Researcher: The target is a phosphatidylethanolamine-binding protein from Ruminococcus: MDIKRPAALLCSAFMLYIGTACSQQADKQESISSAVSDTFSYVFDFSDFKEFELSSSDLHDGVWDTVITKTANGSNRSPQLSWAPVEGAGCYAIFMVDTTAGNWLHWKSVSEGETELPAGWAPENEYKGPYPPSGTHNYEVYVFAMKQAPERIKGGFDASNEKMYDFMKELDGDGGNIISYGHILGTYTHGD

The starting design is an 88-residue minibinder: LAEELKKEADKLIKAYREAQKEKAAAGGGASKELEDREIDLETELHELKDISNEAAGKLTDPAQEKEKQKLYKLRDMIKAELGPSIPQ

In silico complex, binder last:
Amino acid sequence: MDIKRPAALLCSAFMLYIGTACSQQADKQESISSAVSDTFSYVFDFSDFKEFELSSSDLHDGVWDTVITKTANGSNRSPQLSWAPVEGAGCYAIFMVDTTAGNWLHWKSVSEGETELPAGWAPENEYKGPYPPSGTHNYEVYVFAMKQAPERIKGGFDASNEKMYDFMKELDGDGGNIISYGHILGTYTHGD
Amino acid sequence: LAEELKKEADKLIKAYREAQKEKAAAGGGASKELEDREIDLETELHELKDISNEAAGKLTDPAQEKEKQKLYKLRDMIKAELGPSIPQ
């Protein structure tokens, strides 16, 4: 049963009204997305960058398929991903983060040019599937199109990374290394 | 390589244990700076663990087997210091 959100008007509208007093028209697309993100305690704000569409055949109605999980019925294999090639990109950084559990880093990989990643593309030391101990968790995938890869991408694999947002922002280097990004929010529930 | 990484790990572990003690002594009143310092140290230890693991994986020459095992041992030592965690 879908519970209609009470227009999220209390949180989203209030934050929008504060921002709206200054630059309503120019910020509408980005403001709304950013305000909704802040209202739901999303700590990751990339609205200053252009967004590309990111898709996965392992995501259905906002829920990750069991096959990508570490659960008994899963195969612990990375989700299939697709996006359009980004002009000027030398590579793509790929992350999956449980943003409901201390930014647990489930996936950290680099694609050298592929923008169609088959199911199971990630090696075992770069991907560890969802395994929520209780409740429903958010497993968010980010793909950053970059001009060049940094020597090392920060973040401890298969562990909590409270500063994961800062580590992702560091991909921009001195500025301008991130061309654009893609984002998927998917959930998985303990017991599924 | 393992020797240099171990020297860095030992320094970080010492600082991490000191930050944990100070946080525990503060109870629920730990400052933001103290909490941030502990988080930064945890992050550095996790990255050193990952660096040790990756470096060991790149050593494929049988003559390097001792160095490879030192790197895996270092990885495991750091992981033990960070403590058990519940998969997510």

Where does it sit?

Modeller: All structures and binding outcomes here are computed, not measured. The binder's second helix lies along the target's loop from R152 to K163 and reaches F167. Its C-terminal tail meets target A101, W104, Y131, P133 and Y139.

Researcher: Binder D40 forms a salt bridge with target K163. The tail's Q88 rests on target A101, W104 and P133, and its backbone hydrogen-bonds to Y131 and Y139. What about D to E at position 40 with Q to H at 88?

Modeller: That mutant is predicted to bind far worse, with no reliable placement on the target. Either edit could be responsible.

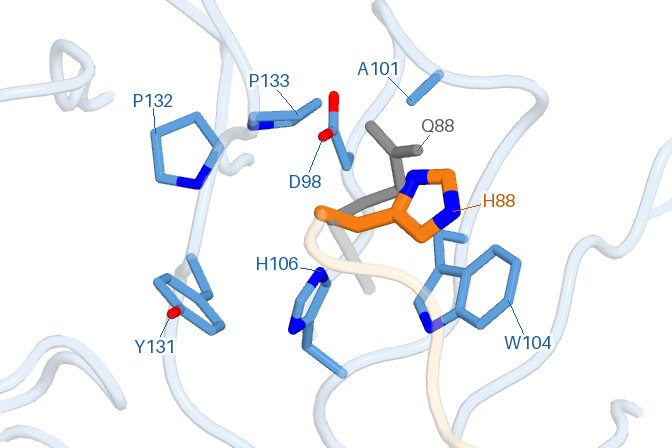
Q to H at position 88 near target W104 and Y131, with the old side chain gray, the new orange and target residues blue. Each close-up shows one of several predicted models, with close polar atoms joined by dashes; the discussion ignores those that don't recur across predictions.

Researcher: Binder E47 and D50 hydrogen-bond to the target backbone at G155 and F157 respectively, while E54 has no lasting contact. How about E to D at position 47, D to M at 50 and E to D at 54?

Modeller: They are expected to reduce affinity sharply, and the binding mode becomes uncertain. Methionine cannot replace aspartate's hydrogen bond, which may contribute.

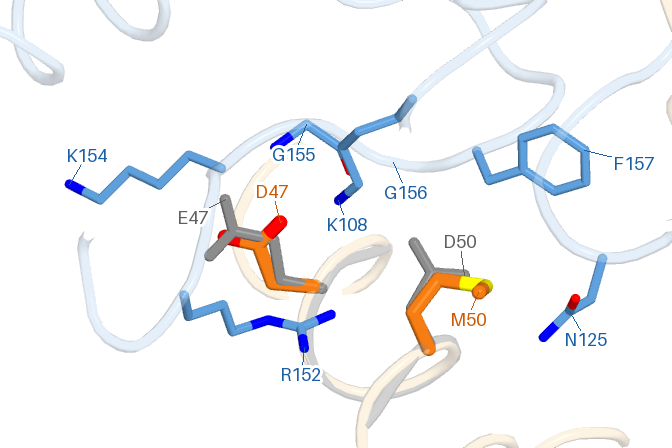
D to M at position 50 and E to D at 47, overlaid on the earlier pose beside target G155 and F157.

Researcher: Take A to S at position 2, S to D at 85 and P to G at 87. Binder A2 lacks a steady partner, S85 touches target W104, and P87 touches target Y131.

Modeller: This comes out behind in the prediction. The binder shifts, its glycine only grazes target Y131 and P133, and its new aspartate approaches target D158, suggesting charge repulsion.

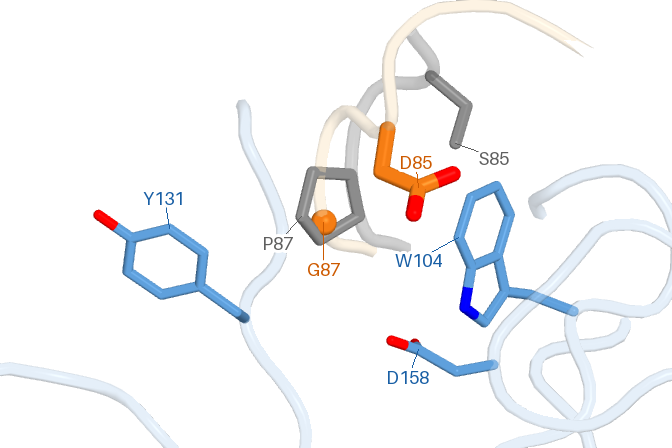
P to G at position 87 and S to D at 85 near target W104, Y131 and D158, with the old binder superposed.

Researcher: And K to F at position 49, I to N at 86 and Q to M at 88? Binder K49 brushes target F157, while I86 and Q88 both contact target P133.

Modeller: A much weaker binder is expected, with no dependable pose. Losing hydrophobic packing at 86 is one possible cause.

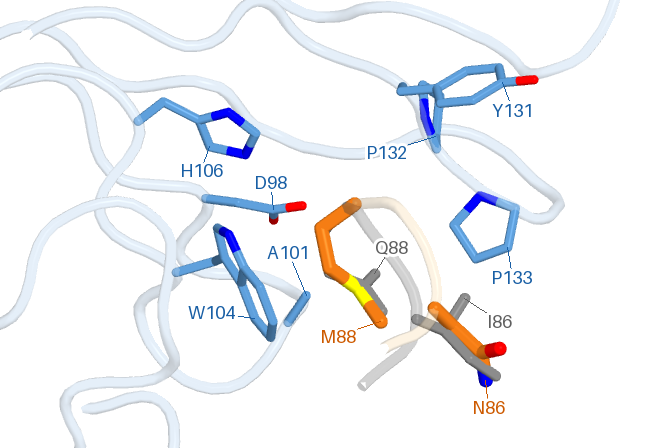
Q to M at position 88 and I to N at 86 near target W104 and P133.

Researcher: What does Q to H at position 88 do alone, where glutamine nestles against target W104?

Modeller: It is predicted to diminish binding greatly, leaving no convincing arrangement. The rigid ring probably fits poorly here. This edit could account for the earlier loss without the change at 40.

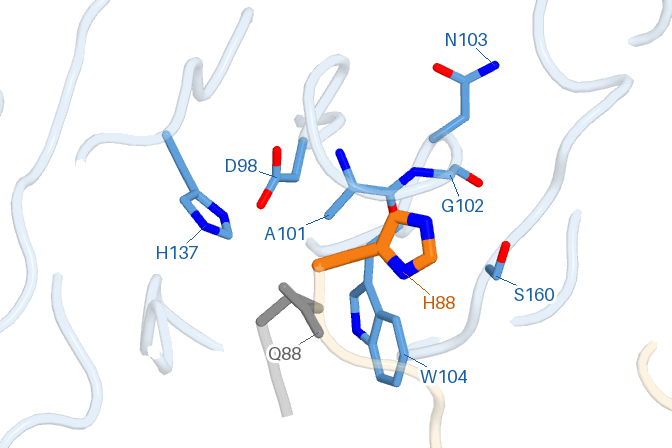
Q to H at position 88, overlaid on the earlier pose near target A101 and W104.

Researcher: Suppose E to D at position 47 joins P to G at 87, altering the residues against target G155 and Y131.

Modeller: Predicted binding is about unchanged. The binder moves, and its D47 forms a salt bridge with target R152, perhaps offsetting glycine's sparse contact.

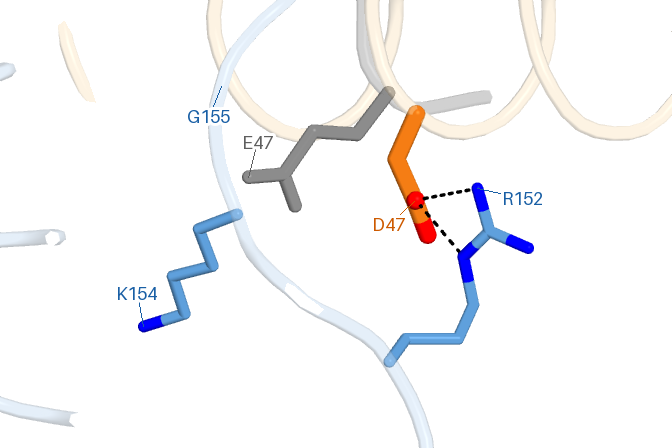
E to D at position 47 beside target R152, K154 and G155.

Researcher: What about I to L at position 86 and Q to M at 88, the pair on target P133?

Modeller: The prediction is roughly level, so the starting design remains the current lead. In a shifted pose, binder M88 keeps the backbone hydrogen bonds and packing against target W104, which L86 skims and S85 leaves. New links from binder D50 to target K108 and binder N53 to target N125 may compensate.

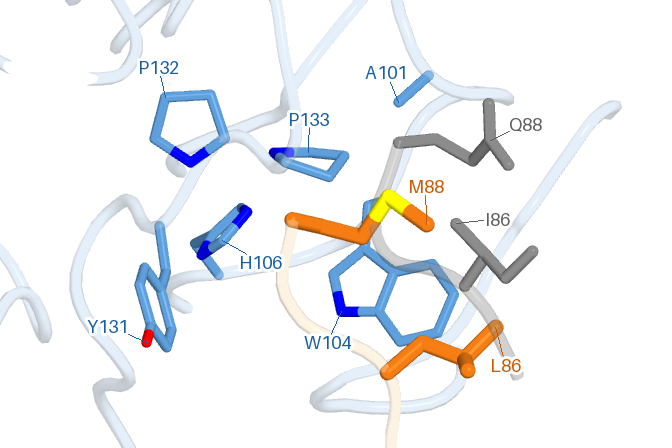
Q to M at position 88 and I to L at 86 near target W104 and P133, with the old binder superposed.

Researcher: Binder I51 leans on target R152, and binder E54 is unpartnered. How do I to Q at position 51 and E to M at 54 fare?

Modeller: They are predicted to boost binding, and both enter the current lead. The pose adjusts: binder Q51 has no steady contact, M54 lies against target N125, and binder E44 pairs with target R152. The added packing or the salt bridge could explain the gain.

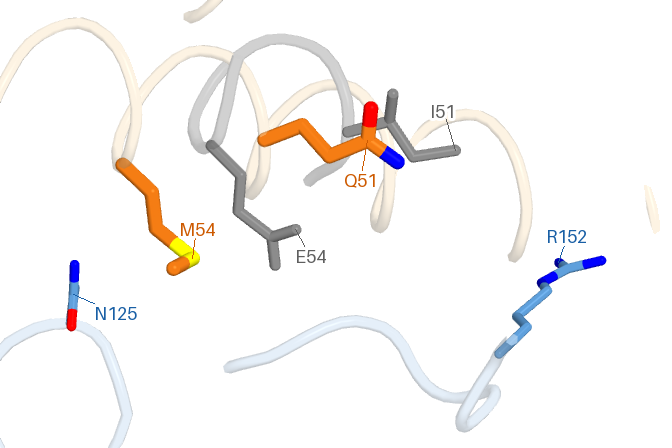
E to M at position 54 and I to Q at 51 near target N125 and R152.

Researcher: Binder D36 and E47 now form salt bridges with target K163 and R152 respectively, and binder Q88 keeps its contacts. What of D to Y at position 36, E to R at 47 and Q to R at 88?

Modeller: That mutant comes out far behind in the prediction and cannot be placed reliably. Removing two acids and putting arginine beside a basic loop probably spoils the charge match.

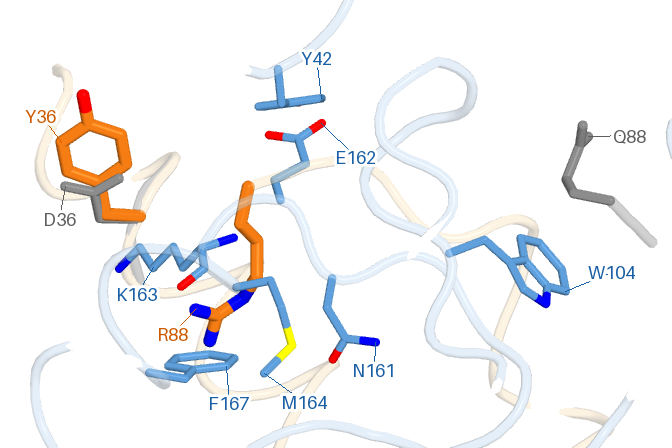
Q to R at position 88 and D to Y at 36, overlaid on the earlier pose near target W104 and K163.

Researcher: Consider D to K at position 36, E to D at 47 and D to N at 50, the acids facing target K163, R152 and F157.

Modeller: Far worse binding is predicted, with no clear pose. Aspartate at 47 is tolerated in an earlier mutant, so suspicion falls more on the charge reversal at 36 or the lost charge at 50.

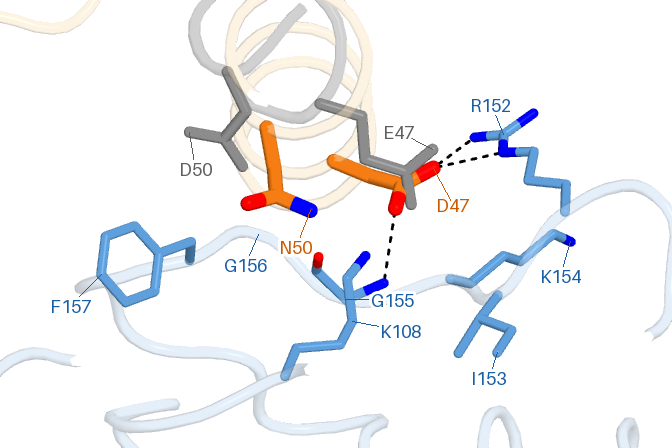
E to D at position 47 and D to N at 50 near target R152 and F157.

Researcher: Binder T43 touches target F167, while binder E47 and D50 hold the loop's backbone. What about T to L at position 43, E to L at 47 and D to H at 50?

Modeller: These edits are expected to reduce affinity severely. No trustworthy complex emerges, plausibly because both carboxylates gripping the loop are gone.

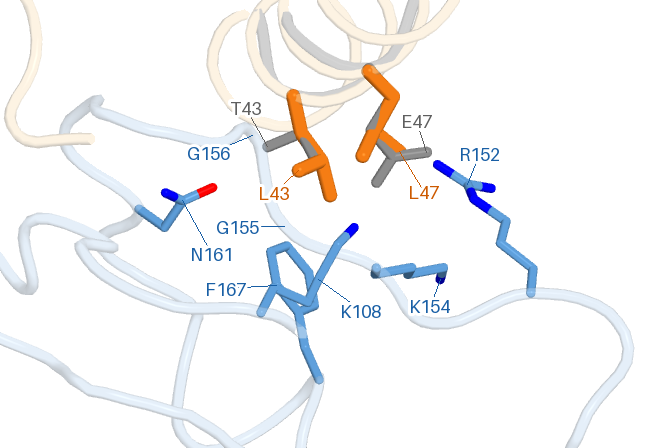
E to L at position 47 and T to L at 43, overlaid on the earlier pose near target G155 and F167.

Researcher: And D to E at position 36, I to K at 39 and E to L at 44? The first two residues contact target K163, and the third pairs with target R152.

Modeller: This is expected to be a far weaker binder, its placement unresolved. Lysine may repel target K163, and leucine cannot form a salt bridge.

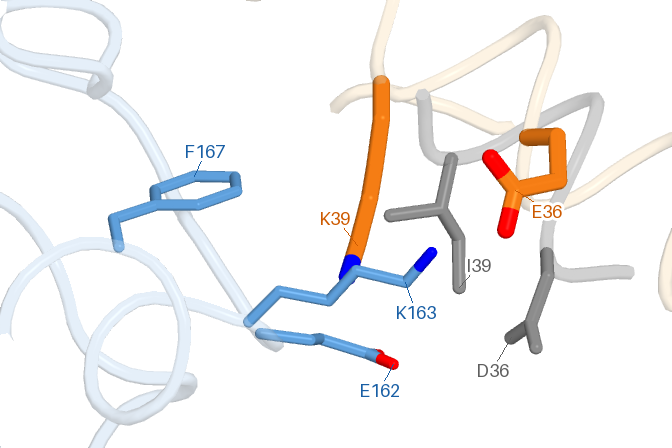
I to K at position 39 and D to E at 36, overlaid on the earlier pose near target E162 and K163.

Researcher: Binder H46 sits against target G156 and A159. What happens with H to Y at position 46?

Modeller: That edit alone is predicted to diminish binding steeply, leaving no settled pose. Tyrosine is probably too large to lie so close to the loop.

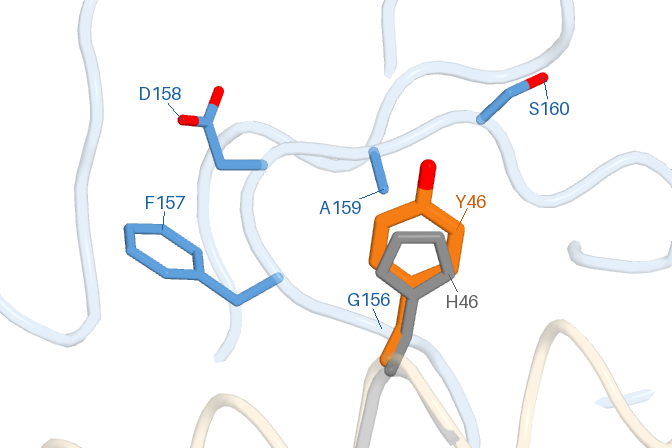
H to Y at position 46, overlaid on the earlier pose near target G156 and A159.

Researcher: Binder E35 has no lasting target contact. What about E to I at position 35?

Modeller: It comes out far ahead in the prediction and joins the current lead. Isoleucine has no steady contact either, and binder E44 loses its bridge to target R152. The contacts do not explain this gain.

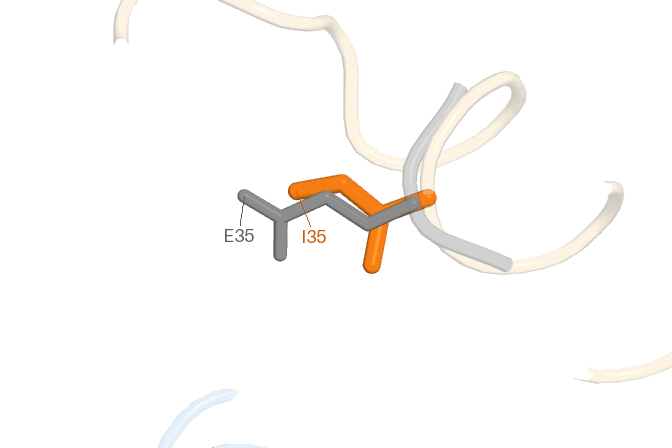
E to I at position 35, with the old binder superposed and no target residue close enough to draw.

Researcher: Take I to M at position 39, D to N at 50 and M to F at 54, where the old residues meet target K163, F157 and N125.

Modeller: The mutant is predicted to bind much worse. All three still touch their partners, and binder T43 gains target G155. However, binder positions 49 and 50 lose hydrogen bonds to target F157, and binder E47 leaves target K154. A loosened grip on the loop seems likely.

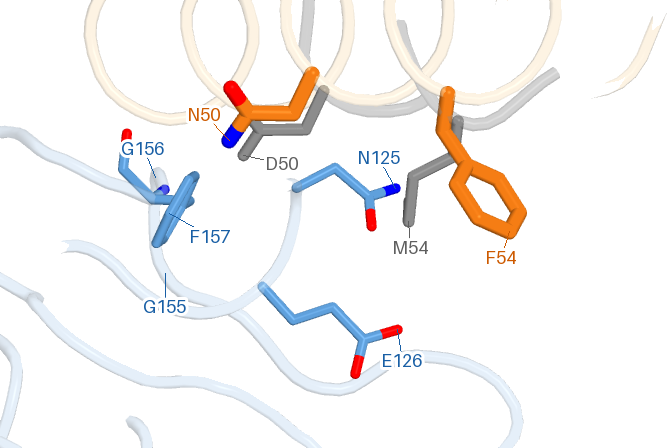
D to N at position 50 and M to F at 54 near target F157 and N125.

Researcher: How about S to L at position 85 and P to F at 87, which rest on target W104 and Y131?

Modeller: A large reduction in affinity is expected. Both contacts persist, so they offer no clear explanation, though losing proline's rigidity may matter.

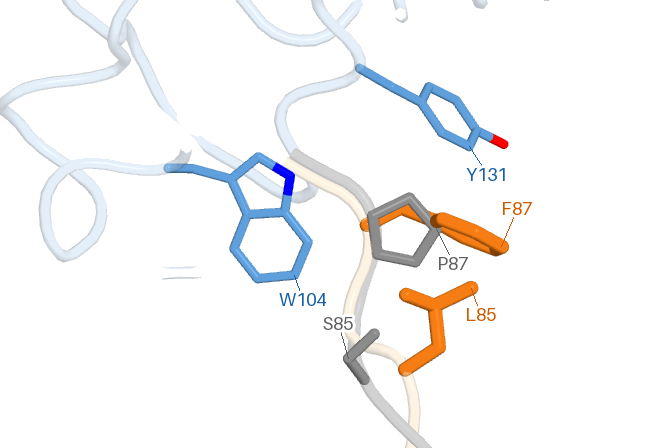
P to F at position 87 and S to L at 85 beside target Y131 and W104.

Researcher: Binder D36 pairs with target K163, while binder E42 and G57 lack steady partners. What of D to E at position 36, E to K at 42 and G to D at 57?

Modeller: Together they are expected to enhance affinity, and all are kept. As the binder shifts, its E36 retains the salt bridge and touches target T39. Binder K42 bonds with target S160 and E162, binder D57 hydrogen-bonds to target N125, and binder I39 trades target K163 for F40 and E162. The wider polar network probably helps, though no edit is isolated.

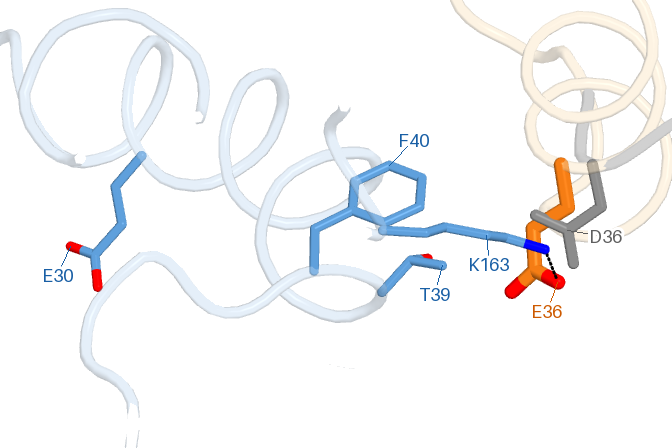
D to E at position 36 near target T39, F40 and K163.

Researcher: Which design is best overall?

Modeller: That last mutant, predicted to bind far better than the start, carries I35, E36, K42, Q51, M54 and D57: LAEELKKEADKLIKAYREAQKEKAAAGGGASKELIEREIDLKTELHELKDQSNMAADKLTDPAQEKEKQKLYKLRDMIKAELGPSIPQ

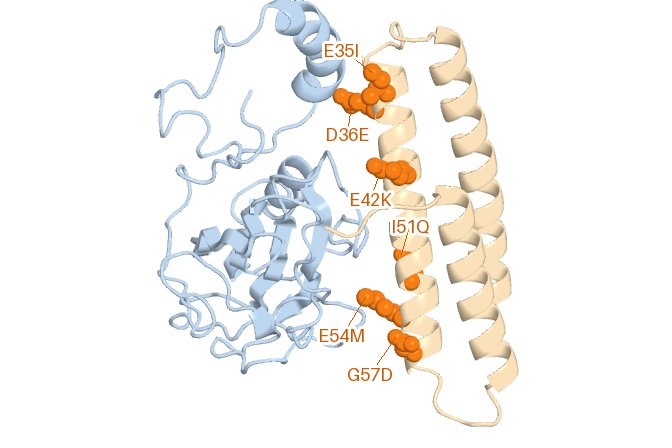
The final complex, with the target pale blue, the binder pale orange and side chains differing from the start as orange spheres.

Researcher: What does this target want from a binder?

Modeller: The predictions favor a helix with acids at 36 and 40 for target K163, and at 47 and 50 for target R152 and the loop backbone. They favor histidine at 46 and, for unclear reasons, isoleucine at 35. Lysine at 42, methionine at 54 and aspartate at 57 are supported only in combinations. The tail seems best with serine at 85, a hydrophobic residue at 86, proline at 87 and a flexible, neutral residue at 88, such as glutamine. The predictions argue against tyrosine at 46 and histidine at 88, and less directly against positive charges facing target R152 or K163, replacing aspartate at 50, an acid at 85, or added bulk at 85 and 87.